# Mutating a nanobody against a dioxygenase beta subunit

The starting design is a 117-residue nanobody that sets all three binding loops, CDR1 to CDR3, against helices, strands and loops of the aromatic-ring-hydroxylating dioxygenase subunit beta from Alcaligenaceae. All structures and outcomes here are computed, not measured in the lab.

Target: MKMIAPDAELRTNIEDFLIAEARMLDQRRFEEWASLFTEDGYYWAPSKPEQQDPWNEVSLFFDDREIMENRIARLRHPKIYAQLPASRAVRQISNIKIDDHEEGGLIQAHSTFFMFEHRPTLPHPVERIFAGHVTHCLLRSDGTFKIASKKVLIANCDAVHDPMFVYF

Starting nanobody: QVQLQESGGGLVQPGGSLRLSCAASGSIDSLYQVGWYRQAPGKQREPVAISISRRYRLYAEPVKGRFTISRDNAQNKVYLQMNSLKPEDTAVYYCWLRQADSFDSSWGQGTQVTVSS

Co-folded model of the target and the binder:
């Protein structure tokens, strides 16, 4: 294991990447967002605060590239929810910490997020607030990064949730 | 709501094999997580094998290497191949589905597996 303290340029580049990712998601550019993942990459949202890996228990999300594509297709054309308006989301990314260990060219970046979701249904809108801790495992690629894995631990992960039509 | 019906249970000798089948009443696509749970007398229902996607499958530690989950989305069926069966595998086995975005679950009625000399 190689120990590397992040320099200011690396930190700035990771911050810019996370901001660009957040903008893609807020703008519903899901296909571009999914392309940020490596071919073997995955998106993981645990269902319990103590869940240690995505393999031994069912999670809120555990999407490889195939599952991401299918979920995104449903978000574009939700035949079951044809009368439901698309969600509008605004999220903030903060508290960025980059681990001083880099293994196999992978960098772990930690952050927190706050996301407001507005679905303008009638007669009353449906609104939700999500907040959580995010870990990105990033691979350097062509002057930027690819996501090898993204872990999103939302604060209320073990609550009963209505259906989710978002990515965090 | 998808309805589930299990089959393939029965009495088998230790070391034997069984294949459980679960028929779903509606289409199951890649956004359905599918699996098998079991419940032995006096115990809580526990996960046995869960197919998250075509790539990712989860197995309870006692069945790793002996049990294999598979699914046939074209025929709306889920299977559990159980090899090298032990008396400890005796239980009612339940088919389970969960839609990944709505989190709604469906359970089968269960099929008895008994491993005994």
């Amino acid at each position: 294991m190689k120990m590397i303290a992040p320099d200011a340029e690396l930190r700035t580049n990771i911050e810019d990447f996370l901001i660009a990712e957040a903008r893609m998601l807020d703008q519903r550019r899901f296909e571009e967002w999914a392309s940020l993942f490596t071919e073997d990459g995955y998106y993981w949202a645990p269902s319990k605060p103590e869940q240690q890996d995505p393999w031994n228990e069912v999670s809120l999300f555990f999407d490889d590239r195939e599952i991401m594509e299918n979920r995104i297709a449903r978000l574009r054309h939700p035949k079951i929810y044809a009368q439901l308006p698309a969600s509008r989301a605004v999220r903030q990314i903060s508290n960025i910490k980059i681990d001083d260990h880099e293994e196999g060219g992978l960098i772990q970046a930690h952050s927190t997020f706050f996301m407001f979701e507005h679905r303008p249904t009638l007669p009353h809108p449906v609104e939700r607030i999500f907040a959580g801790h995010v870990t990105h495992c990033l691979l350097r690629s062509d002057g930027t990064f690819k996501i090898a894995s993204k872990k999103v631990l939302i604060a209320n992960c073990d609550a009963v949730h209505d259906p989710m039509f978002v990515y965090f | 709501q998808v309805q589930l019906q299990e089959s393939g249970g029965g009495l088998v000798q230790p070391g034997g094999s069984l294949r459980l089948s679960c028929a779903a009443s509606g289409s199951i696509d890649s956004l359905y997580q599918v699996g098998w749970y079991r419940q032995a007398p006096g115990k809580q229902r526990e996960p046995v094998a869960i197919s998250i996607s075509r790539r990712y499958r989860l197995y309870a530690e006692p069945v790793k290497g002996r049990f294999t989950i598979s699914r046939d989305n074209a025929q709306n069926k889920v299977y559990l191949q159980m090899n090298s069966l032990k008396p400890e595998d005796t239980a009612v086995y339940y088919c389970w589905l969960r839609q990944a975005d709505s989190f709604d679950s469906s359970w089968g009625q269960g099929t008895q597996v008994t491993v005994s000399s």

Numbering is sequential along each chain, not by an antibody scheme. CDR1 lies against the target's helical Asn70, Arg71 and Arg74. CDR2 spans target Trp55, Val58, Phe62, Ile67 and the acidic Asp40, Asp64 and Glu66. CDR3 reaches target Val58 to Leu60, Arg74 and the loop around Met164.

Mutations are always in the nanobody, and each trial is compared with the baseline, the best design so far.

## Trial 1: Arg55Gly/Gln99Asn/Phe103Leu

Q: What do smaller side chains in CDR2 and CDR3 do?

A: The variant ranks worse and cannot be placed reliably. Arg55 had touched target Asp40, and Phe103 had covered target Leu60, His161 and Met164. Shrinking either may weaken the fit; Gln99 had no steady partner.

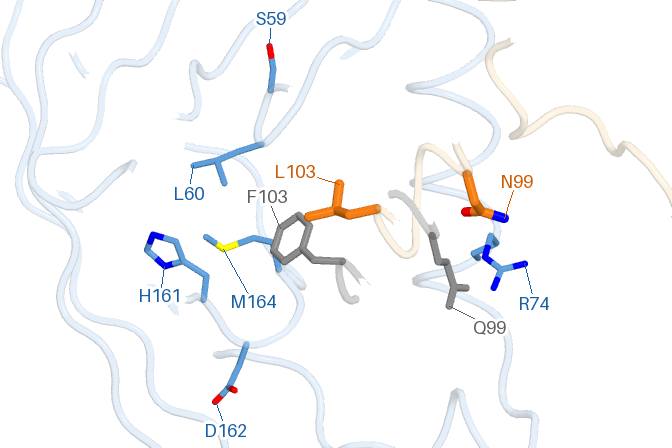
Phe103Leu and Gln99Asn with target Leu60, His161 and Met164 (old side chains gray, new orange, target blue). Throughout, dashed lines are the polar contacts of just the one model drawn; the text follows the consensus of the predictions, so the two can differ.

## Trial 2: Leu31Ala/Arg54Ala/Asp101Ser

Q: How does trimming a residue in each loop fare?

A: The predicted effect is strongly negative, and the pose is uncertain. Gone are Leu31's bulk against the target helix and the charges pairing Arg54 with target Glu66 and Asp101 with target Arg74. The losses cannot be separated.

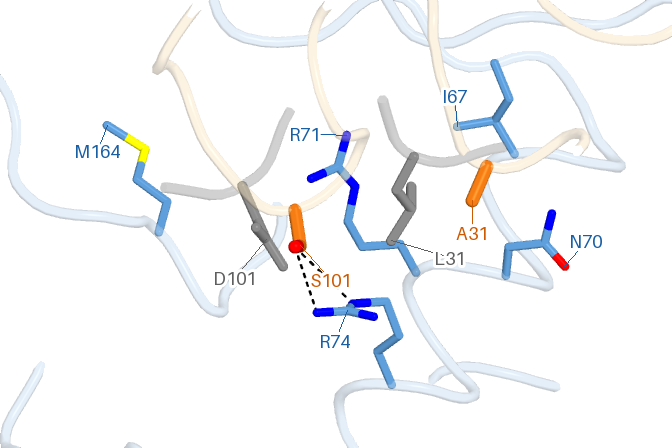
Asp101Ser and Leu31Ala with target Asn70, Arg71, Arg74 and Met164.

## Trial 3: Asp29Pro/Arg54Lys/Gln99Trp

Q: What follows from introducing proline, lysine and tryptophan?

A: The calculation disfavors them and settles on no pose. Lysine keeps the charge that faced target Glu66, but proline cannot replace Asp29's salt bridge to target Arg74, one possible cause.

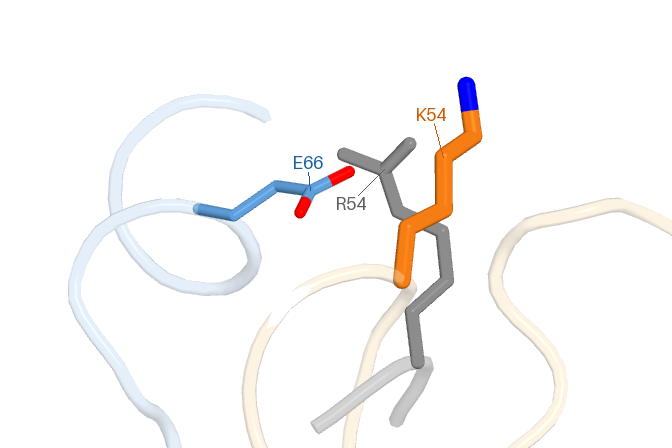
Arg54Lys with target Glu66.

## Trial 4: Arg55Asn/Phe103Thr

Q: Do small polar residues suit these positions?

A: They rank worse, with no dependable pose. As in trial 1, the arginine beside target Asp40 and the ring against target Leu60 and Met164 go together, so either could matter.

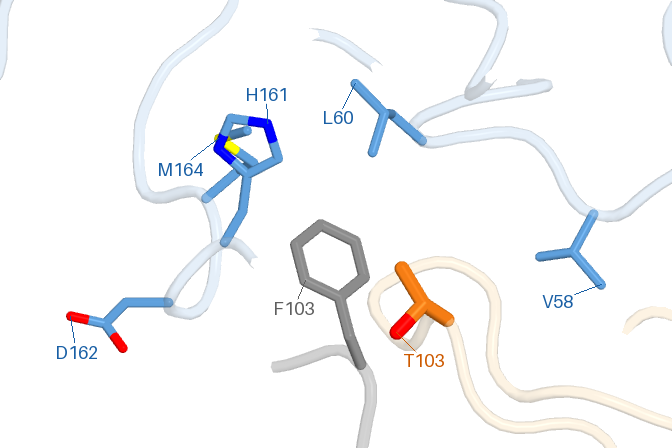
Phe103Thr with target Leu60, His161 and Met164.

## Trial 5: Tyr56Asn

Q: What happens when this CDR2 ring becomes an amide?

A: The predicted effect is positive, making this the baseline. Tyr56 rested against target Trp55 and Asp64. Asn56 gives up the tryptophan contact but hydrogen-bonds to Asp64, which plausibly accounts for the gain.

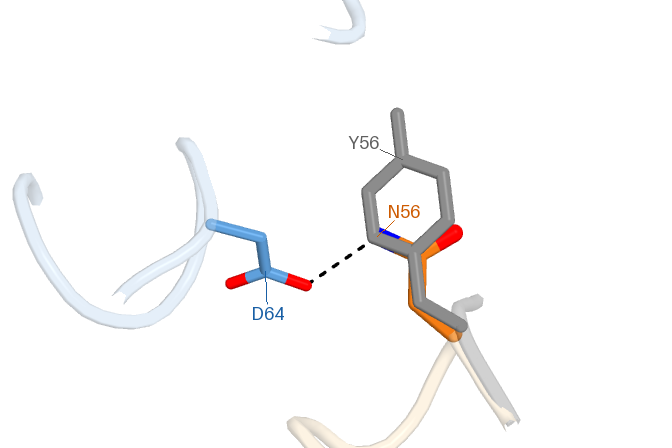
Tyr56Asn with target Asp64, the two designs superimposed.

## Trial 6: Ile52Leu/Ser53Thr/Asp101Leu

Q: How do two conservative swaps and a charge removal combine?

A: They rank far worse, and the binder's position is unresolved. Ile52 had touched target Phe62 and Asp64, Ser53 had hydrogen-bonded to target Asp64 and Glu66, and Asp101 had paired with target Arg74. No single cause can be assigned.

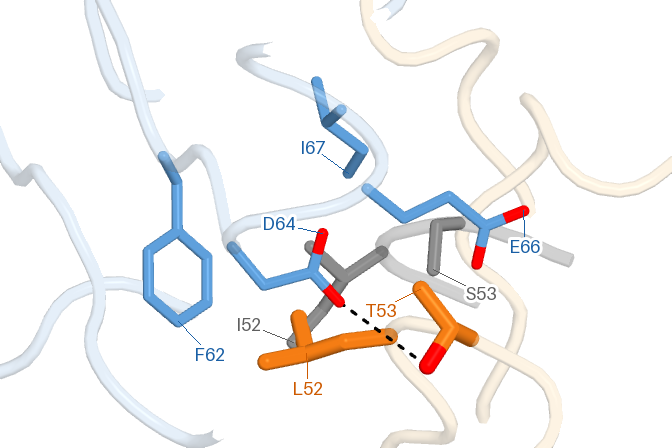
Ser53Thr and Ile52Leu with target Phe62, Asp64, Glu66 and Ile67.

## Trial 7: Leu58Phe

Q: Does an aromatic ring suit this CDR2 position?

A: It is strongly disfavored by the calculation, which finds no reliable pose. Leu58 sat against target Trp55 and Phe62, and a larger, rigid ring may not fit there.

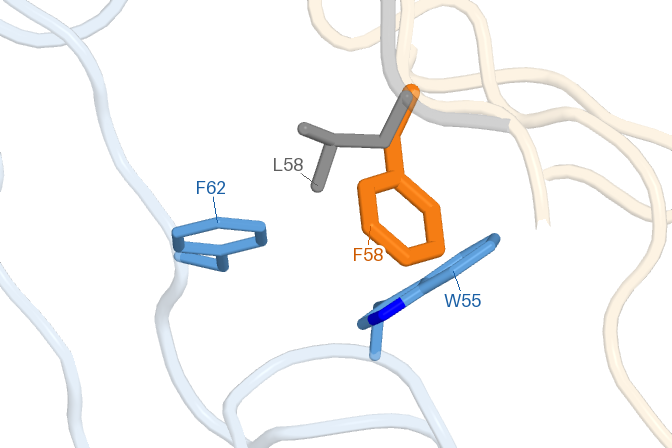
Leu58Phe with target Trp55 and Phe62, the two designs superimposed.

## Trial 8: Ala100Leu/Asp101Leu/Ser102Thr

Q: What does a more hydrophobic CDR3 do?

A: It ranks far better and becomes the baseline. Leu100 keeps the backbone hydrogen bond to target Arg71 and reaches target Ile67. Leu101 trades a salt bridge for nonpolar contact with target Arg74 and Phe165, and bonds backbone to backbone with target Met164. Thr102 meets target Pro163.

Burying more nonpolar surface probably helps, though no mutation can be credited alone. Asp101Leu was also in trial 6, so its context evidently matters.

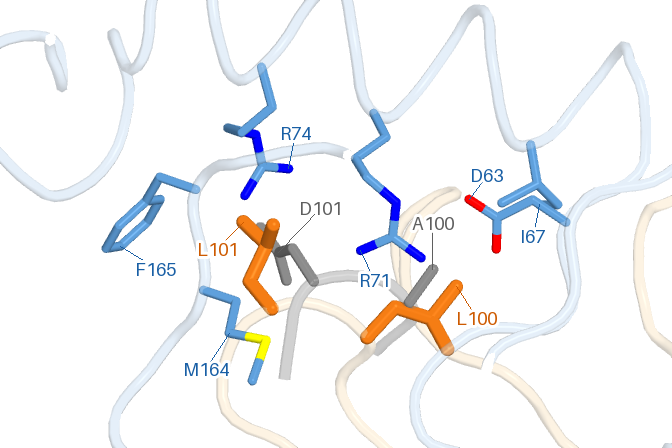
Asp101Leu and Ala100Leu with target Ile67, Arg71, Arg74, Met164 and Phe165.

## Trial 9: Arg98Ile

Q: Can a branched hydrocarbon replace this CDR3 arginine?

A: The predicted effect is negative. Isoleucine still touches target Val58 but cannot donate arginine's hydrogen bond to the target Ser59 backbone. That bond seems valuable, since others appearing elsewhere do not compensate.

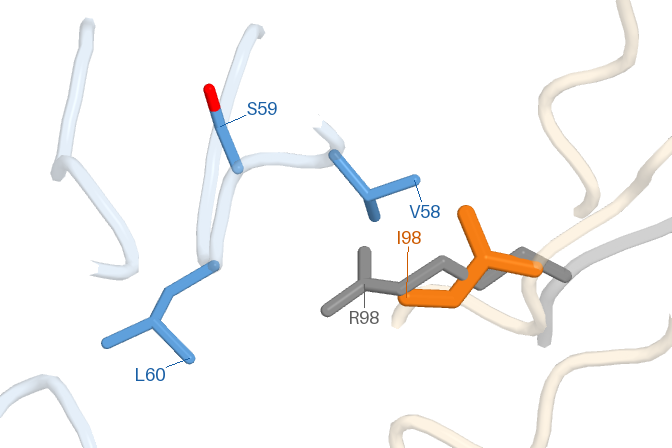
Arg98Ile with target Val58, Ser59 and Leu60.

## Trial 10: Ser53Asn/Asn56His/Arg98Ile

Q: What if larger polar CDR2 residues accompany that isoleucine?

A: The variant ranks far worse and has no clear placement. Besides repeating the Arg98 loss, it replaces Ser53, whose hydroxyl served target Asp64 and Glu66, and may crowd that spot. Asn56 had only grazed Asp64.

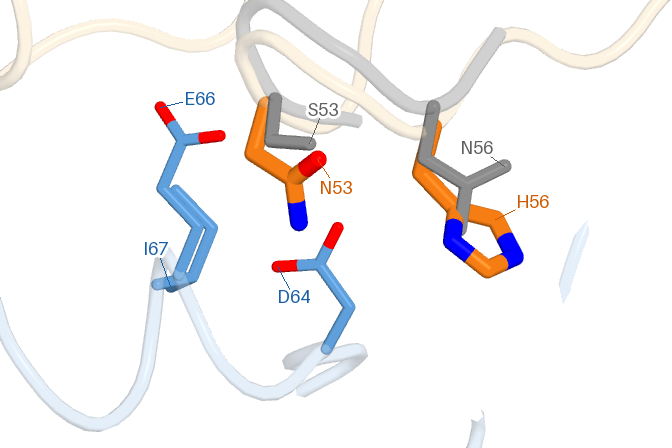
Ser53Asn and Asn56His with target Asp64, Glu66 and Ile67, the two designs superimposed.

## Trial 11: Asp29Glu/Ser53Lys/Leu100Gln

Q: How do long polar side chains fare across the loops?

A: The calculation strongly disfavors them, leaving the pose in doubt. Lysine complements the target's acids in charge but may be too long for Ser53's place. Leu100's nonpolar contact with target Ile67 and Asp29's reach to target Arg74 may also suffer.

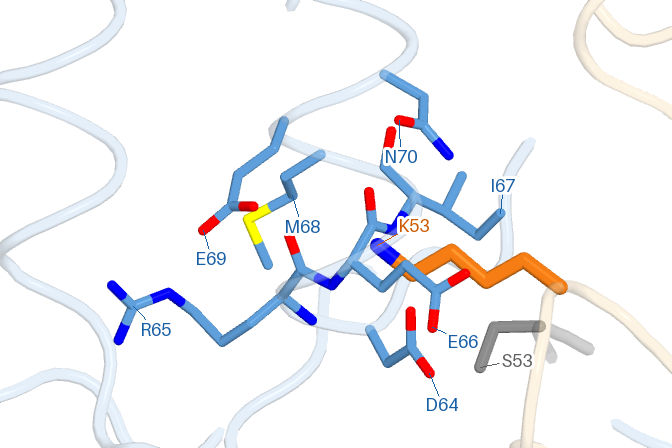
Ser53Lys with target Asp64, Glu66 and Ile67, the two designs superimposed.

## Trial 12: Ser30Gly/Leu101Trp

Q: What comes of shrinking a CDR1 residue and enlarging one in CDR3?

A: The pair ranks worse. Gly30 loses serine's hydrogen bond to target Asn70. Trp101 still meets target Arg74 but loses target Phe165 and the Met164 backbone bond, suggesting that its bulk displaces the loop.

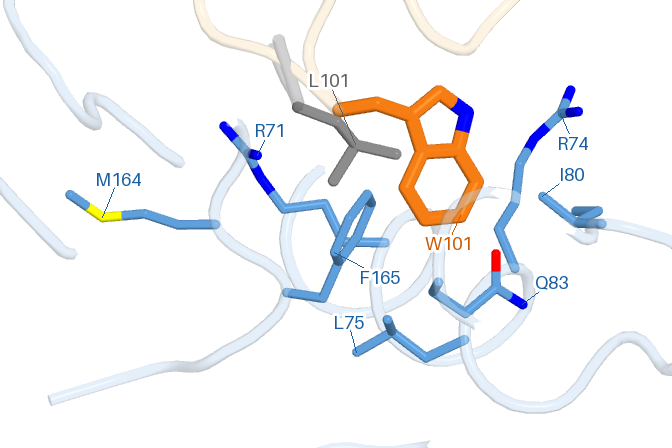
Leu101Trp with target Arg74, Met164 and Phe165.

## Trial 13: Gln33Val/Arg55His

Q: How do valine in CDR1 and histidine in CDR2 perform?

A: The predicted effect is strongly negative, with no trustworthy pose. Gln33 only brushed target Phe62, as Arg55 did target Glu66, so the contacts do not explain the drop.

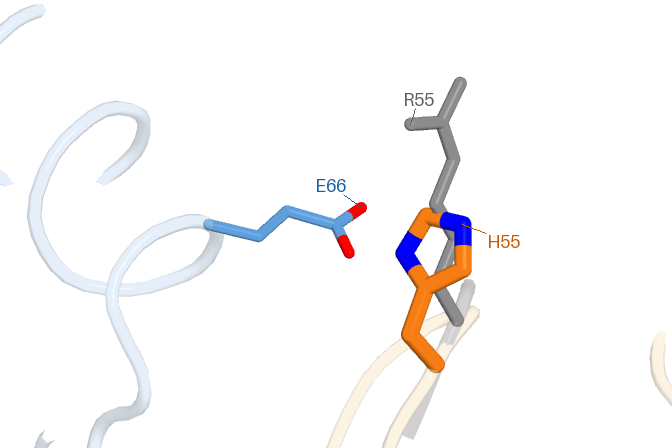
Arg55His with target Glu66.

## Trial 14: Arg54Ser/Ser105Glu

Q: What does a more negative charge across CDR2 and CDR3 do?

A: The calculation favors this pair, and the baseline takes both mutations. Ser54 keeps the backbone hydrogen bond to target Glu66 and adds one from its side chain. Position 105 has no steady partner before or after, so serine is the likelier contributor, though it is not tested alone.

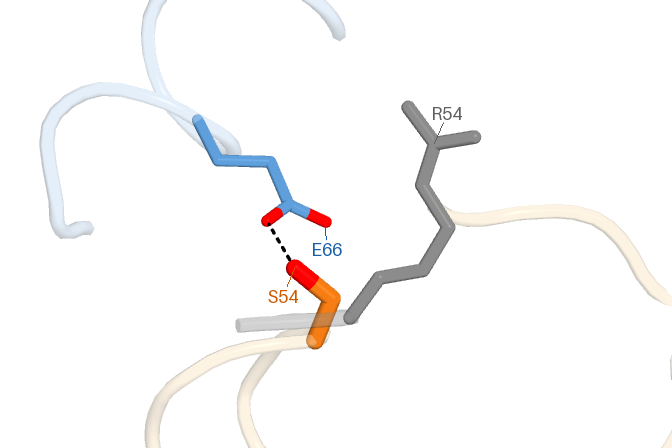
Arg54Ser with target Glu66.

## Trial 15: Ile50Met/Arg55His/Leu100Tyr

Q: How do methionine, histidine and tyrosine fare together?

A: They rank worse. Met50 loses contact with target Val58, and His55 loses the salt bridge to target Asp40. Tyr100 spreads over the target helix and hydrogen-bonds to its Asn70, but apparently displaces the binder's Ser30 and Leu31 from that residue.

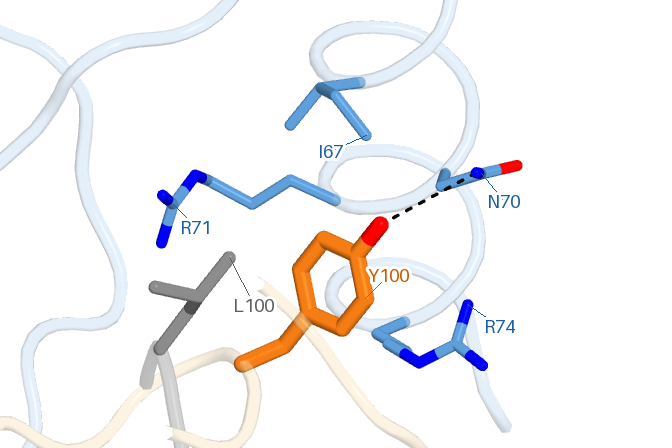
Leu100Tyr with target Ile67, Asn70, Arg71 and Arg74.

## Trial 16: Asp29Glu/Ser30Gly/Arg98Leu

Q: What results from altering CDR1's polar pair and this CDR3 arginine?

A: The predicted effect is negative. Glu29 keeps its charge yet loses the salt bridge to target Arg74, and Gly30 cannot bond to target Asn70 as serine did. Leu98 touches target Val58 but forfeits the target Ser59 backbone bond. Each loss could contribute.

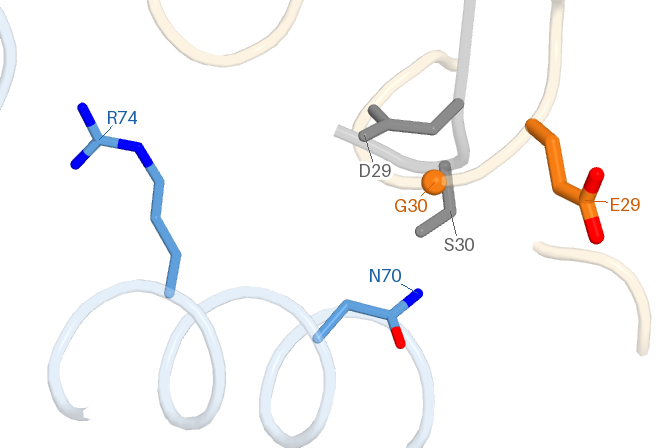
Ser30Gly and Asp29Glu with target Asn70 and Arg74.

## Trial 17: Ile52Leu/Ser53Thr/Asn56Tyr

Q: How do trial 6's CDR2 swaps fare with the original tyrosine restored?

A: The variant ranks better and becomes the baseline. Leu52 extends from target Phe62 to Trp55 and Val58, while Tyr56 lies against that tryptophan. Thr53 rests on target Phe62 and Asp64. Positions 53 and 56 stop hydrogen-bonding to Asp64, but the binder's Ser54 takes over. Given trials 5 and 6, these residues seem to depend on their neighbors.

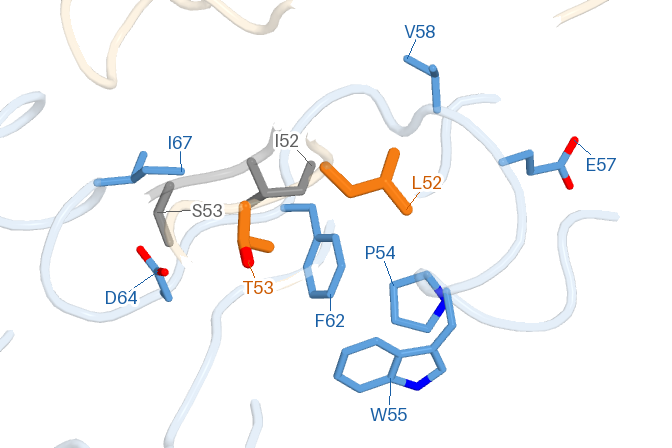
Ile52Leu and Ser53Thr with target Trp55, Val58, Phe62 and Asp64.

## The final design

The overall best comes from trial 17. It carries Ile52Leu/Ser53Thr/Arg54Ser/Ala100Leu/Asp101Leu/Ser102Thr/Ser105Glu, ranks far better than the start and has a confidently predicted interface.

Final nanobody: QVQLQESGGGLVQPGGSLRLSCAASGSIDSLYQVGWYRQAPGKQREPVAISLTSRYRLYAEPVKGRFTISRDNAQNKVYLQMNSLKPEDTAVYYCWLRQLLTFDESWGQGTQVTVSS

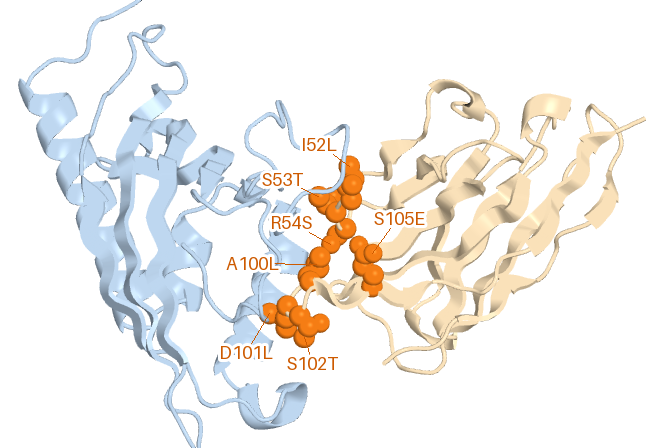
The whole final complex, target pale blue and binder pale orange, with side chains that differ from the start as orange spheres.

## What this target wants

In CDR3, the predictions favor moderately sized, largely nonpolar residues: Leu100, Leu101 and Thr102 along target Arg71, Arg74 and Pro163 to Phe165, with Phe103 against target Leu60, His161 and Met164. Arg98 supplies hydrogen bonding to the target backbone at Ser59 and Leu60.

In CDR2, they favor Ile50, Leu52 and Tyr56 over the target's hydrophobic Trp55, Val58 and Phe62. Small hydroxyl residues at 53 and 54 suit target Asp64 and Glu66, and Arg55 pairs with target Asp40. In CDR1, the short, acidic Asp29, hydrogen-bonding Ser30 and nonpolar Leu31 hold the target helix.

The calculation disfavors phenylalanine at binder position 58 and isoleucine at 98, each tested alone. Within combinations, it also disfavors large rings at 100 or 101, long side chains at 53, and replacing Asp29, Ser30, Arg55 or Phe103.